User: The target is the bacterial molybdopterin synthase sulfur carrier subunit.

Target sequence: MAIVFIPYVLRKYCDNKSIVEINASNLGELIENLKKLYPGTKAHIIEDGAIKPGVAAVVNHTTTTKGLLEKIDQDSEIHFINAVSGGIS

Starting nanobody, numbered sequentially: QVQLVESGGGPVEAGGSLRLSCAASGRFVSRVNMAWFRQAPGKEREFLSVLYRSDGGTSIADSVKGRFTMSRDPAKITVYLQMNGLKPEDTAVYYCAALPSVGRSSSYDVEDVADWGQGTQVTVSS

Here is the predicted structure of the unmutated complex.
Amino acid sequence: MAIVFIPYVLRKYCDNKSIVEINASNLGELIENLKKLYPGTKAHIIEDGAIKPGVAAVVNHTTTTKGLLEKIDQDSEIHFINAVSGGIS
Amino acid sequence: QVQLVESGGGPVEAGGSLRLSCAASGRFVSRVNMAWFRQAPGKEREFLSVLYRSDGGTSIADSVKGRFTMSRDPAKITVYLQMNGLKPEDTAVYYCAALPSVGRSSSYDVEDVADWGQGTQVTVSS
Repeated sequence: MAIVFIPYVLRKYCDNKSIVEINASNLGELIENLKKLYPGTKAHIIEDGAIKPGVAAVVNHTTTTKGLLEKIDQDSEIHFINAVSGGIS
Repeated sequence: QVQLVESGGGPVEAGGSLRLSCAASGRFVSRVNMAWFRQAPGKEREFLSVLYRSDGGTSIADSVKGRFTMSRDPAKITVYLQMNGLKPEDTAVYYCAALPSVGRSSSYDVEDVADWGQGTQVTVSS
């Protein structure tokens, strides 16, 4: 299962969990399965069928270049971060 | 989640030393960075130090640099905060924290924290 680190702003939708496990083979499936387990999560990640402006998805310490088609393997680590957070200037 | 248990707090005289320990356990313990925060009476919780899981490197807040050192026992999932030259203003509840391992920041906010310990009281008398 992929390991998803839940950002602070989404934890209220995830029973206040900070880390969850999700079965998925790509990022799009992962986000859909996250929504199924925790309603309200997808709307904060996806807009108009794509990752929202201002959100970055990080798969195994690399910001995705394939968007929702990015492949996810067993034990992949997934983060959703602010794309313009303090580490990016 | 990551379970965190702090120990080693207590009363200490000004100029003294204490070593705090944090025992970490749980399914994701190997997937997080470890950190120390503190909260003095009437103040907000403040970042003190982080140890990065990737290489065991550390970053220490300027307010305690030169007095506090963070370390790890790699054979156990235990991190330490060595506190030297303690002052009455160091009186606080000290918290162990688990951080997401994305990025490599030199300081963190309370909102960055994934899991908190229960805290251990340090009281520095003059």

All structures and binding effects here are predicted by computation rather than measured. What does P100R/S101Q do to the nanobody?

Expert: It is predicted to destabilize the complex severely, leaving no reliable pose. In CDR3, P100 rests on target F5, while S101 only brushes target H61, E77 and H79. Losing proline's rigidity or crowding the site could be responsible, but the changes can't be separated. The starting design remains the template, the best so far, on which each step builds.

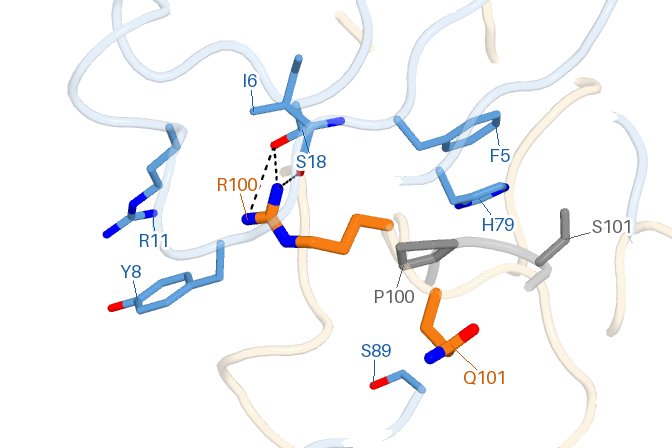
P100R/S101Q near target F5 and H79, with old side chains gray, new ones orange and target residues blue. Only one of the repeated predictions is pictured each time, with dashes for its possible hydrogen bonds; a bond that most other predictions lack is treated as absent in the text.

User: What about V32G/A114N?

Expert: This pair is predicted to diminish binding sharply, and its placement is uncertain. V32 in CDR1 grazes target F5 and I19, and the backbone of A114 in CDR3 hydrogen-bonds to target S18. Glycine may loosen its loop, or asparagine may be too polar for its surroundings.

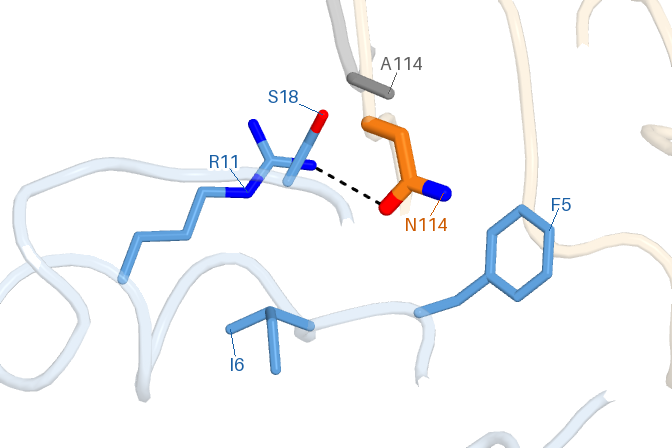
A114N near target F5 and S18.

User: And V102L?

Expert: Predicted binding is essentially unchanged, so valine stays. In CDR3, V102 sits against target V58 and H79, and the longer leucine also reaches target I81. Binder R31 and E111 lose their packing on target I3 and Y8, however, which may cancel the gain.

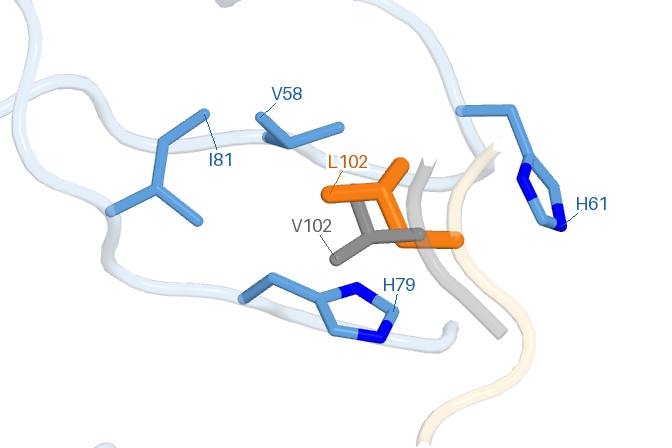
V102L with target V58, H79 and I81.

User: What happens with E111R?

Expert: It is predicted to stabilize the complex and becomes the template. Both side chains at this CDR3 position lie against target Y8, and the backbone of binder S101 gains a hydrogen bond to target H61. A positive charge may suit the tyrosine's electron-rich ring better than a negative one.

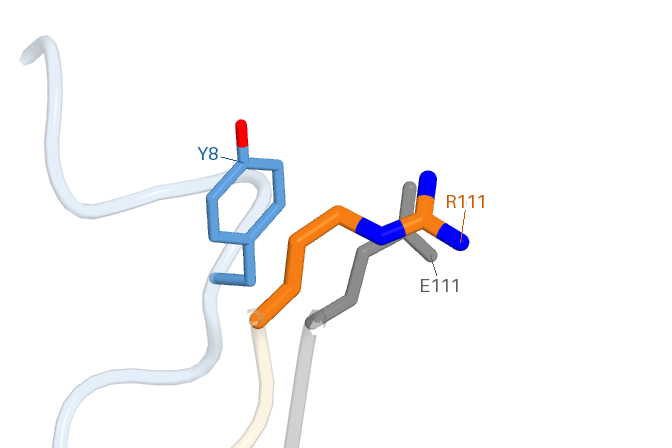
E111R beside target Y8.

User: How does S101R fare?

Expert: The complex is predicted to be about as stable as before, and the template stands. Arginine keeps the backbone bond to target H61 and replaces serine's hydrogen bond to target E77 with a salt bridge. Meanwhile, binder R53 loses its bridge to E77, and binder R31 its bridge to target D75, so charge pairs seem to be traded rather than added.

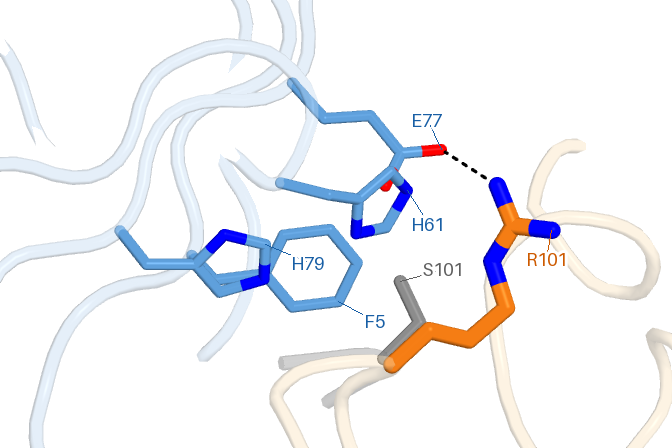
S101R near target H61 and E77.

User: What about S101N/D112L?

Expert: Together they are predicted to destabilize the complex and are dropped. N101 keeps the backbone bond to target H61 and packs against it, but gives up the bond to target E77. D112 in CDR3 skims target R11, whereas leucine finds no lasting contact. Binder V102 also leaves target V58. Either change could be at fault.

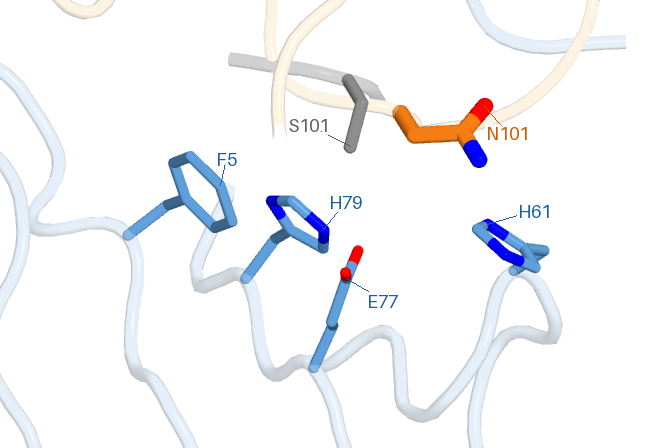
S101N near target H61, E77 and H79.

User: And R111W/A114V?

Expert: They are predicted to diminish binding greatly, so neither is kept. Tryptophan still meets target Y8, and valine retains the backbone bond to target S18 while adding packing on target F5 and I19. These contacts don't explain the loss. Tryptophan's bulk or valine's branching close to the backbone might fit poorly.

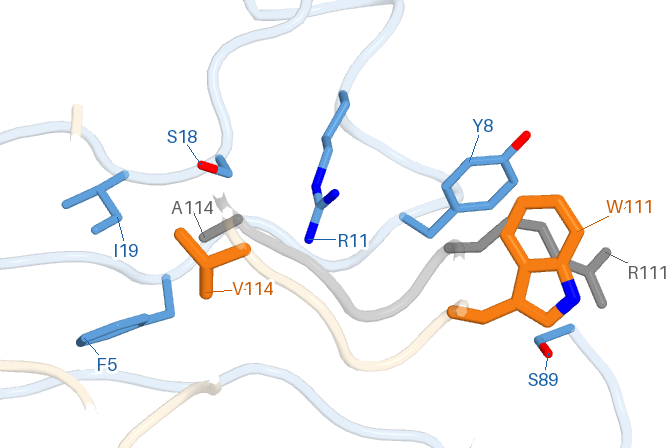
R111W/A114V with target F5, Y8, S18 and I19.

User: What does R27I/P100L do?

Expert: Strong destabilization is predicted, with no trustworthy pose, and the template is retained. Isoleucine cannot make the salt bridge that R27 in CDR1 forms with target E21. Leucine is hydrophobic but lacks the ring with which P100 constrains CDR3 beside target F5. Both losses may matter.

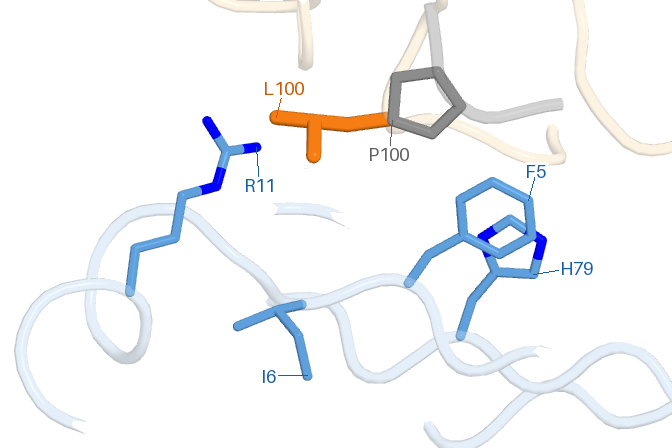
P100L near target F5 and H79.

User: How about R111Y/A114L?

Expert: This pair is predicted to boost binding and is the new template. Tyrosine takes over the packing on target Y8. Leucine keeps the backbone bond to target S18 and adds side-chain contact with S18 and target F5, as binder P100 loses its own contact with F5. Covering that ring with leucine may outweigh the lost links from binder R31 to target D75 and binder S101 to target E77, though neither change is isolated.

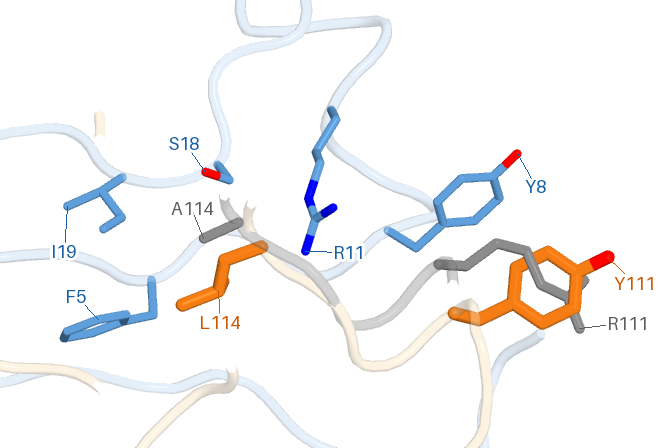
R111Y/A114L with target F5, Y8 and S18.

User: What comes of V102L/Y111E?

Expert: The complex is predicted to be destabilized, so both are discarded. L102 extends its packing to target H61 and I81, and E111 still touches target Y8, but binder R53 loses a hydrogen bond to H61. Since V102L alone was neutral earlier and glutamate trailed arginine at 111, the acid is the likelier cause.

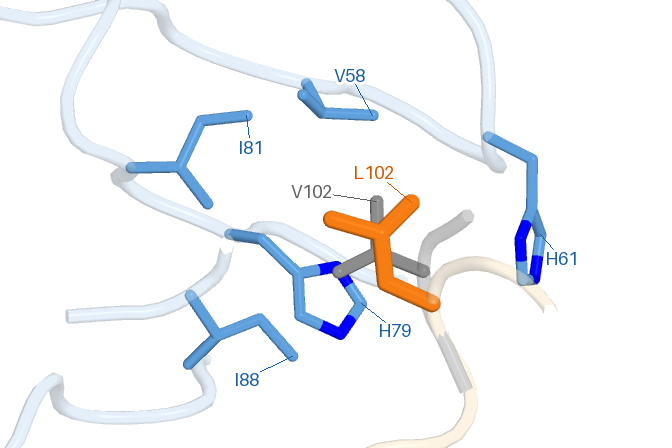
V102L among target V58, H61, H79 and I81.

User: Does S101R behave differently on this template?

Expert: Again it has little predicted effect and is not adopted. Serine lightly touches target H61, E77 and H79, while arginine only grazes H61. Binder R53, in CDR2, loses its links to H61 and E77, apparently at little cost.

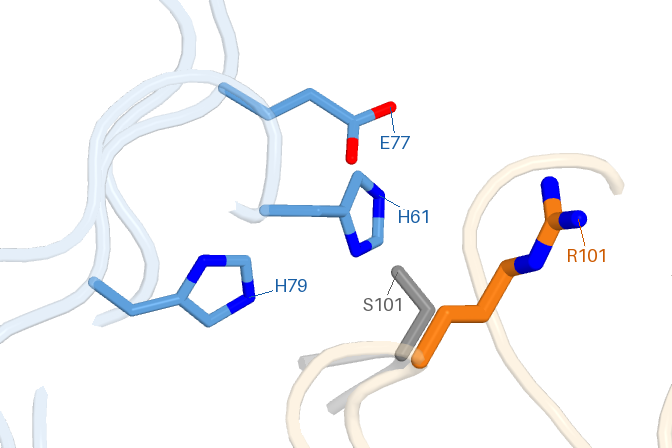
S101R near target H61, E77 and H79.

User: What about R27K/F28H in CDR1?

Expert: Predicted binding holds level, and the template stays. Lysine preserves the salt bridge to target E21. Histidine, like phenylalanine, lies across target I3, I19 and E21, and it adds a hydrogen bond to E21. Keeping a positive charge and a flat ring seems to be enough here.

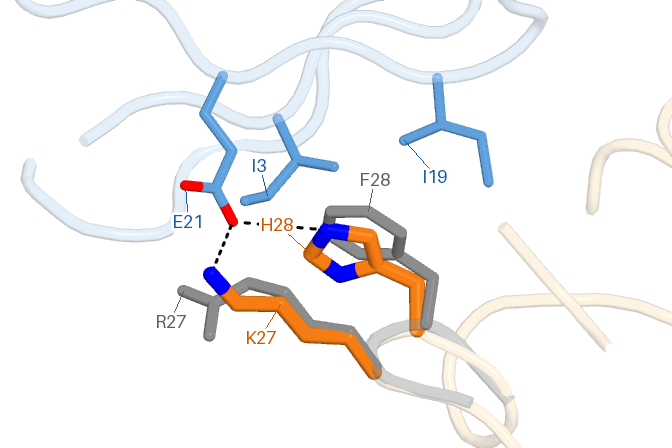
R27K/F28H with target I3, I19 and E21.

User: And F28E/Y111H?

Expert: These changes are predicted to destabilize the complex drastically, with no dependable pose, and are rejected. Glutamate replaces the ring covering target I3 and I19 and would bring a negative charge near target E21. That is a plausible cause, but histidine in place of the tyrosine on target Y8 may contribute.

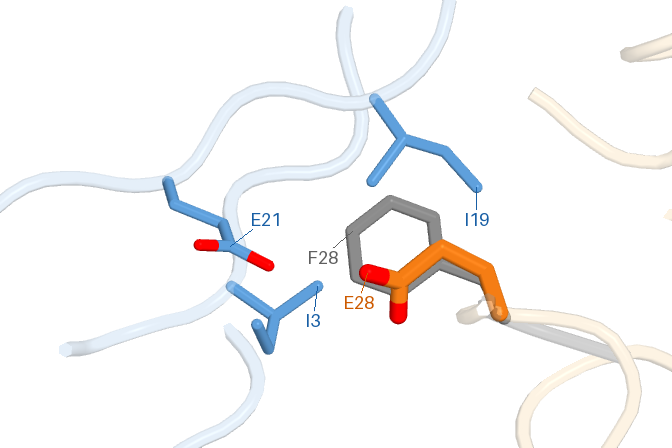
F28E near target I3, I19 and E21.

User: What does S101V do?

Expert: It is predicted to diminish binding, so serine stays. Valine packs against target H61, where serine makes only glancing contact, and binder R53 loses its links to H61 and target E77. R53 lost those harmlessly with S101R, so a branched, nonpolar side chain may simply suit this polar spot poorly.

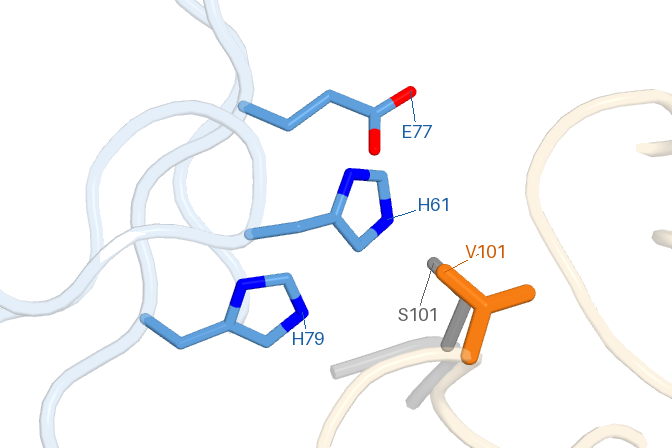
S101V near target H61, E77 and H79.

User: How does L114Y turn out?

Expert: Binding is predicted to be much diminished, and leucine is retained. Tyrosine makes the same packing on target F5 and S18 and the same backbone bond, while binder R53 loses its bond to target H61. That hardly explains so large a drop. The rigid ring may be too big for the space.

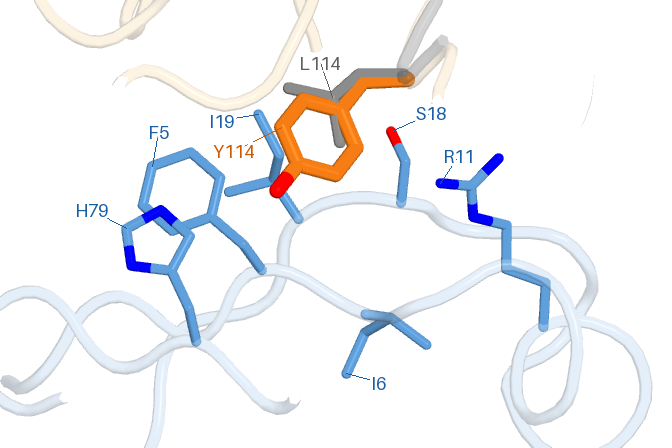
L114Y near target F5, S18 and I19.

User: What about S101N/Y111R?

Expert: The pair is predicted to stabilize the complex and becomes the template. N101 makes a backbone hydrogen bond to target H61, which serine was no longer making, and arginine replaces tyrosine on target Y8. Binder R31 gains a bond to the backbone of target D75, while binder R53 loses its links to target H61 and E77. The credit can't be divided, but the result suggests that D112L was the liability when paired with S101N earlier.

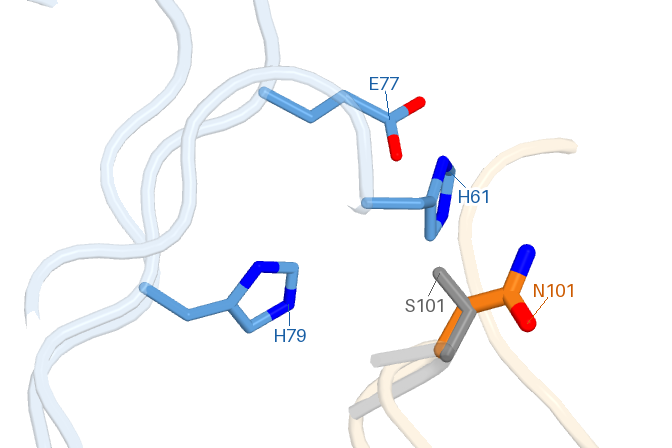
S101N beside target H61, E77 and H79.

User: And N33D?

Expert: It is predicted to destabilize the complex and is not kept. Neither residue at this CDR1 position has a persistent target contact. Binder R31 and R53 actually gain salt bridges to target D75 and E77, so the contacts don't account for the result. The added charge may disturb the nanobody's own loops.

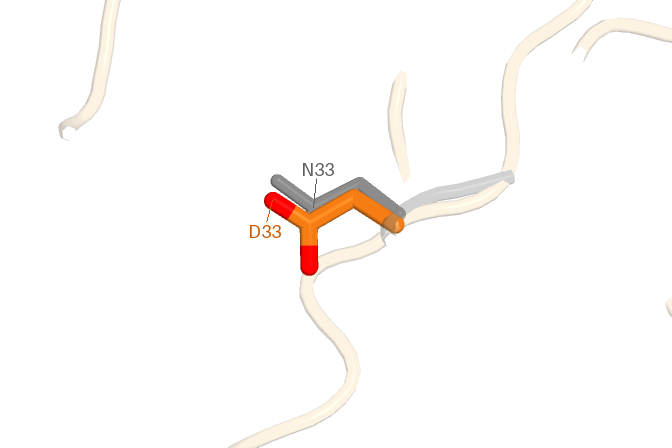
N33D, with no target residue close enough to be drawn.

User: What happens with R31D?

Expert: This change is predicted to diminish binding steeply, so arginine stays. R31 in CDR1 packs on target I3, hydrogen-bonds to the backbone of target D75 and forms a salt bridge with target E77. Aspartate loses all of this and sits close to E77, probably turning attraction into repulsion.

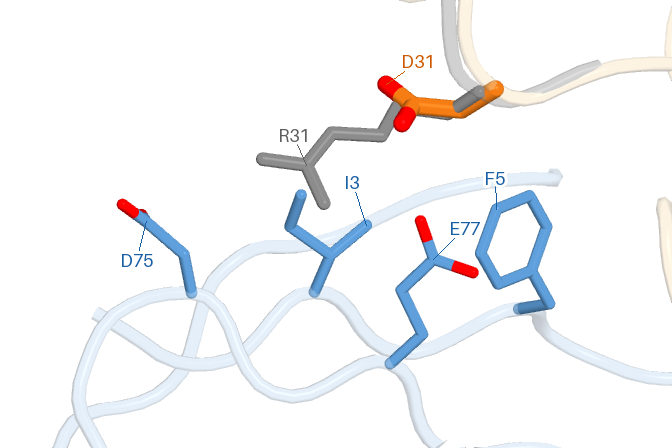
R31D with target I3, D75 and E77.

User: How about N101H?

Expert: Histidine is predicted to destabilize the complex, leaving the template as it is. It keeps the backbone bond to target H61, packs on H61 and target E77, and hydrogen-bonds to E77. But neighboring binder V102 comes away from target V58, so the ring may gain its contacts by shifting the loop.

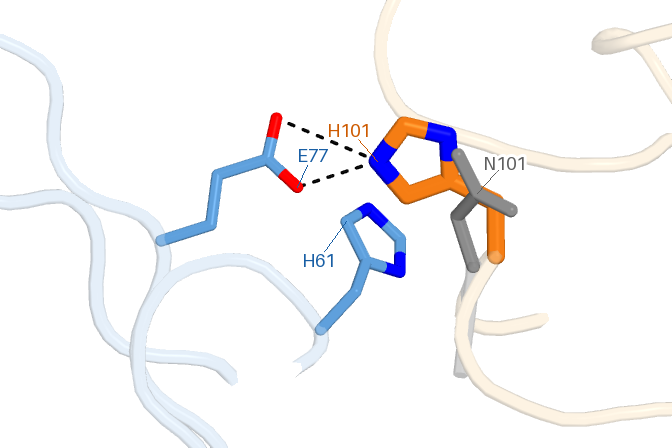
N101H with target H61 and E77.

User: Which design is best overall?

Expert: The one carrying S101N/E111R/A114L, all in CDR3. It is predicted to bind far more strongly than the starting nanobody, and its interface is modelled with confidence.

Final sequence: QVQLVESGGGPVEAGGSLRLSCAASGRFVSRVNMAWFRQAPGKEREFLSVLYRSDGGTSIADSVKGRFTMSRDPAKITVYLQMNGLKPEDTAVYYCAALPNVGRSSSYDVRDVLDWGQGTQVTVSS

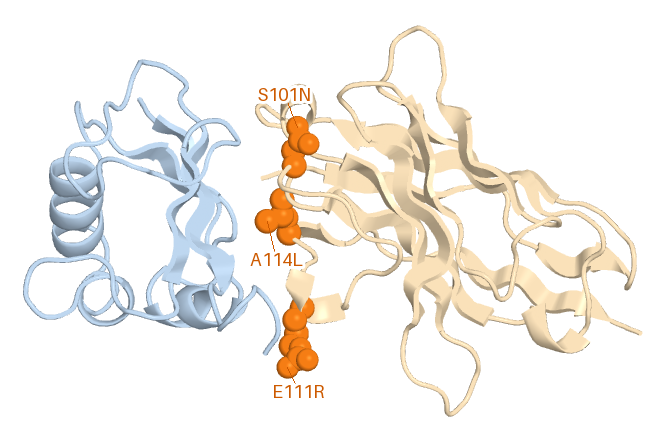
The final complex, with the target pale blue, the binder pale orange and side chains that differ from the start as orange spheres.

User: What does this target want from a binder?

Expert: In CDR1, the predictions favor positive charges facing the target's acids: arginine or lysine at 27 for E21, and arginine at 31 for E77 and the D75 backbone. Between them, position 28 suits a flat ring, phenylalanine or histidine, over target I3 and I19.

In CDR3, they favor valine or leucine at 102 against target V58 and H79, arginine at 111 on target Y8, and leucine at 114 on target F5 and S18. Tyrosine at 111 and asparagine at 101 also appear in improved designs, each introduced with a second change. The backbones of binder 101, 113 and 114 hydrogen-bond to target H61, R11 and S18 respectively, and framework Q1 also bonds to S18.

The predictions argue against acids at binder 31, 33 and 111, and probably 28, against tyrosine at 114, and against valine or histidine at 101. P100 seems worth keeping, although it was only replaced in paired changes. Extra contacts alone are a poor guide, since several designs gain them and are still predicted to bind more weakly.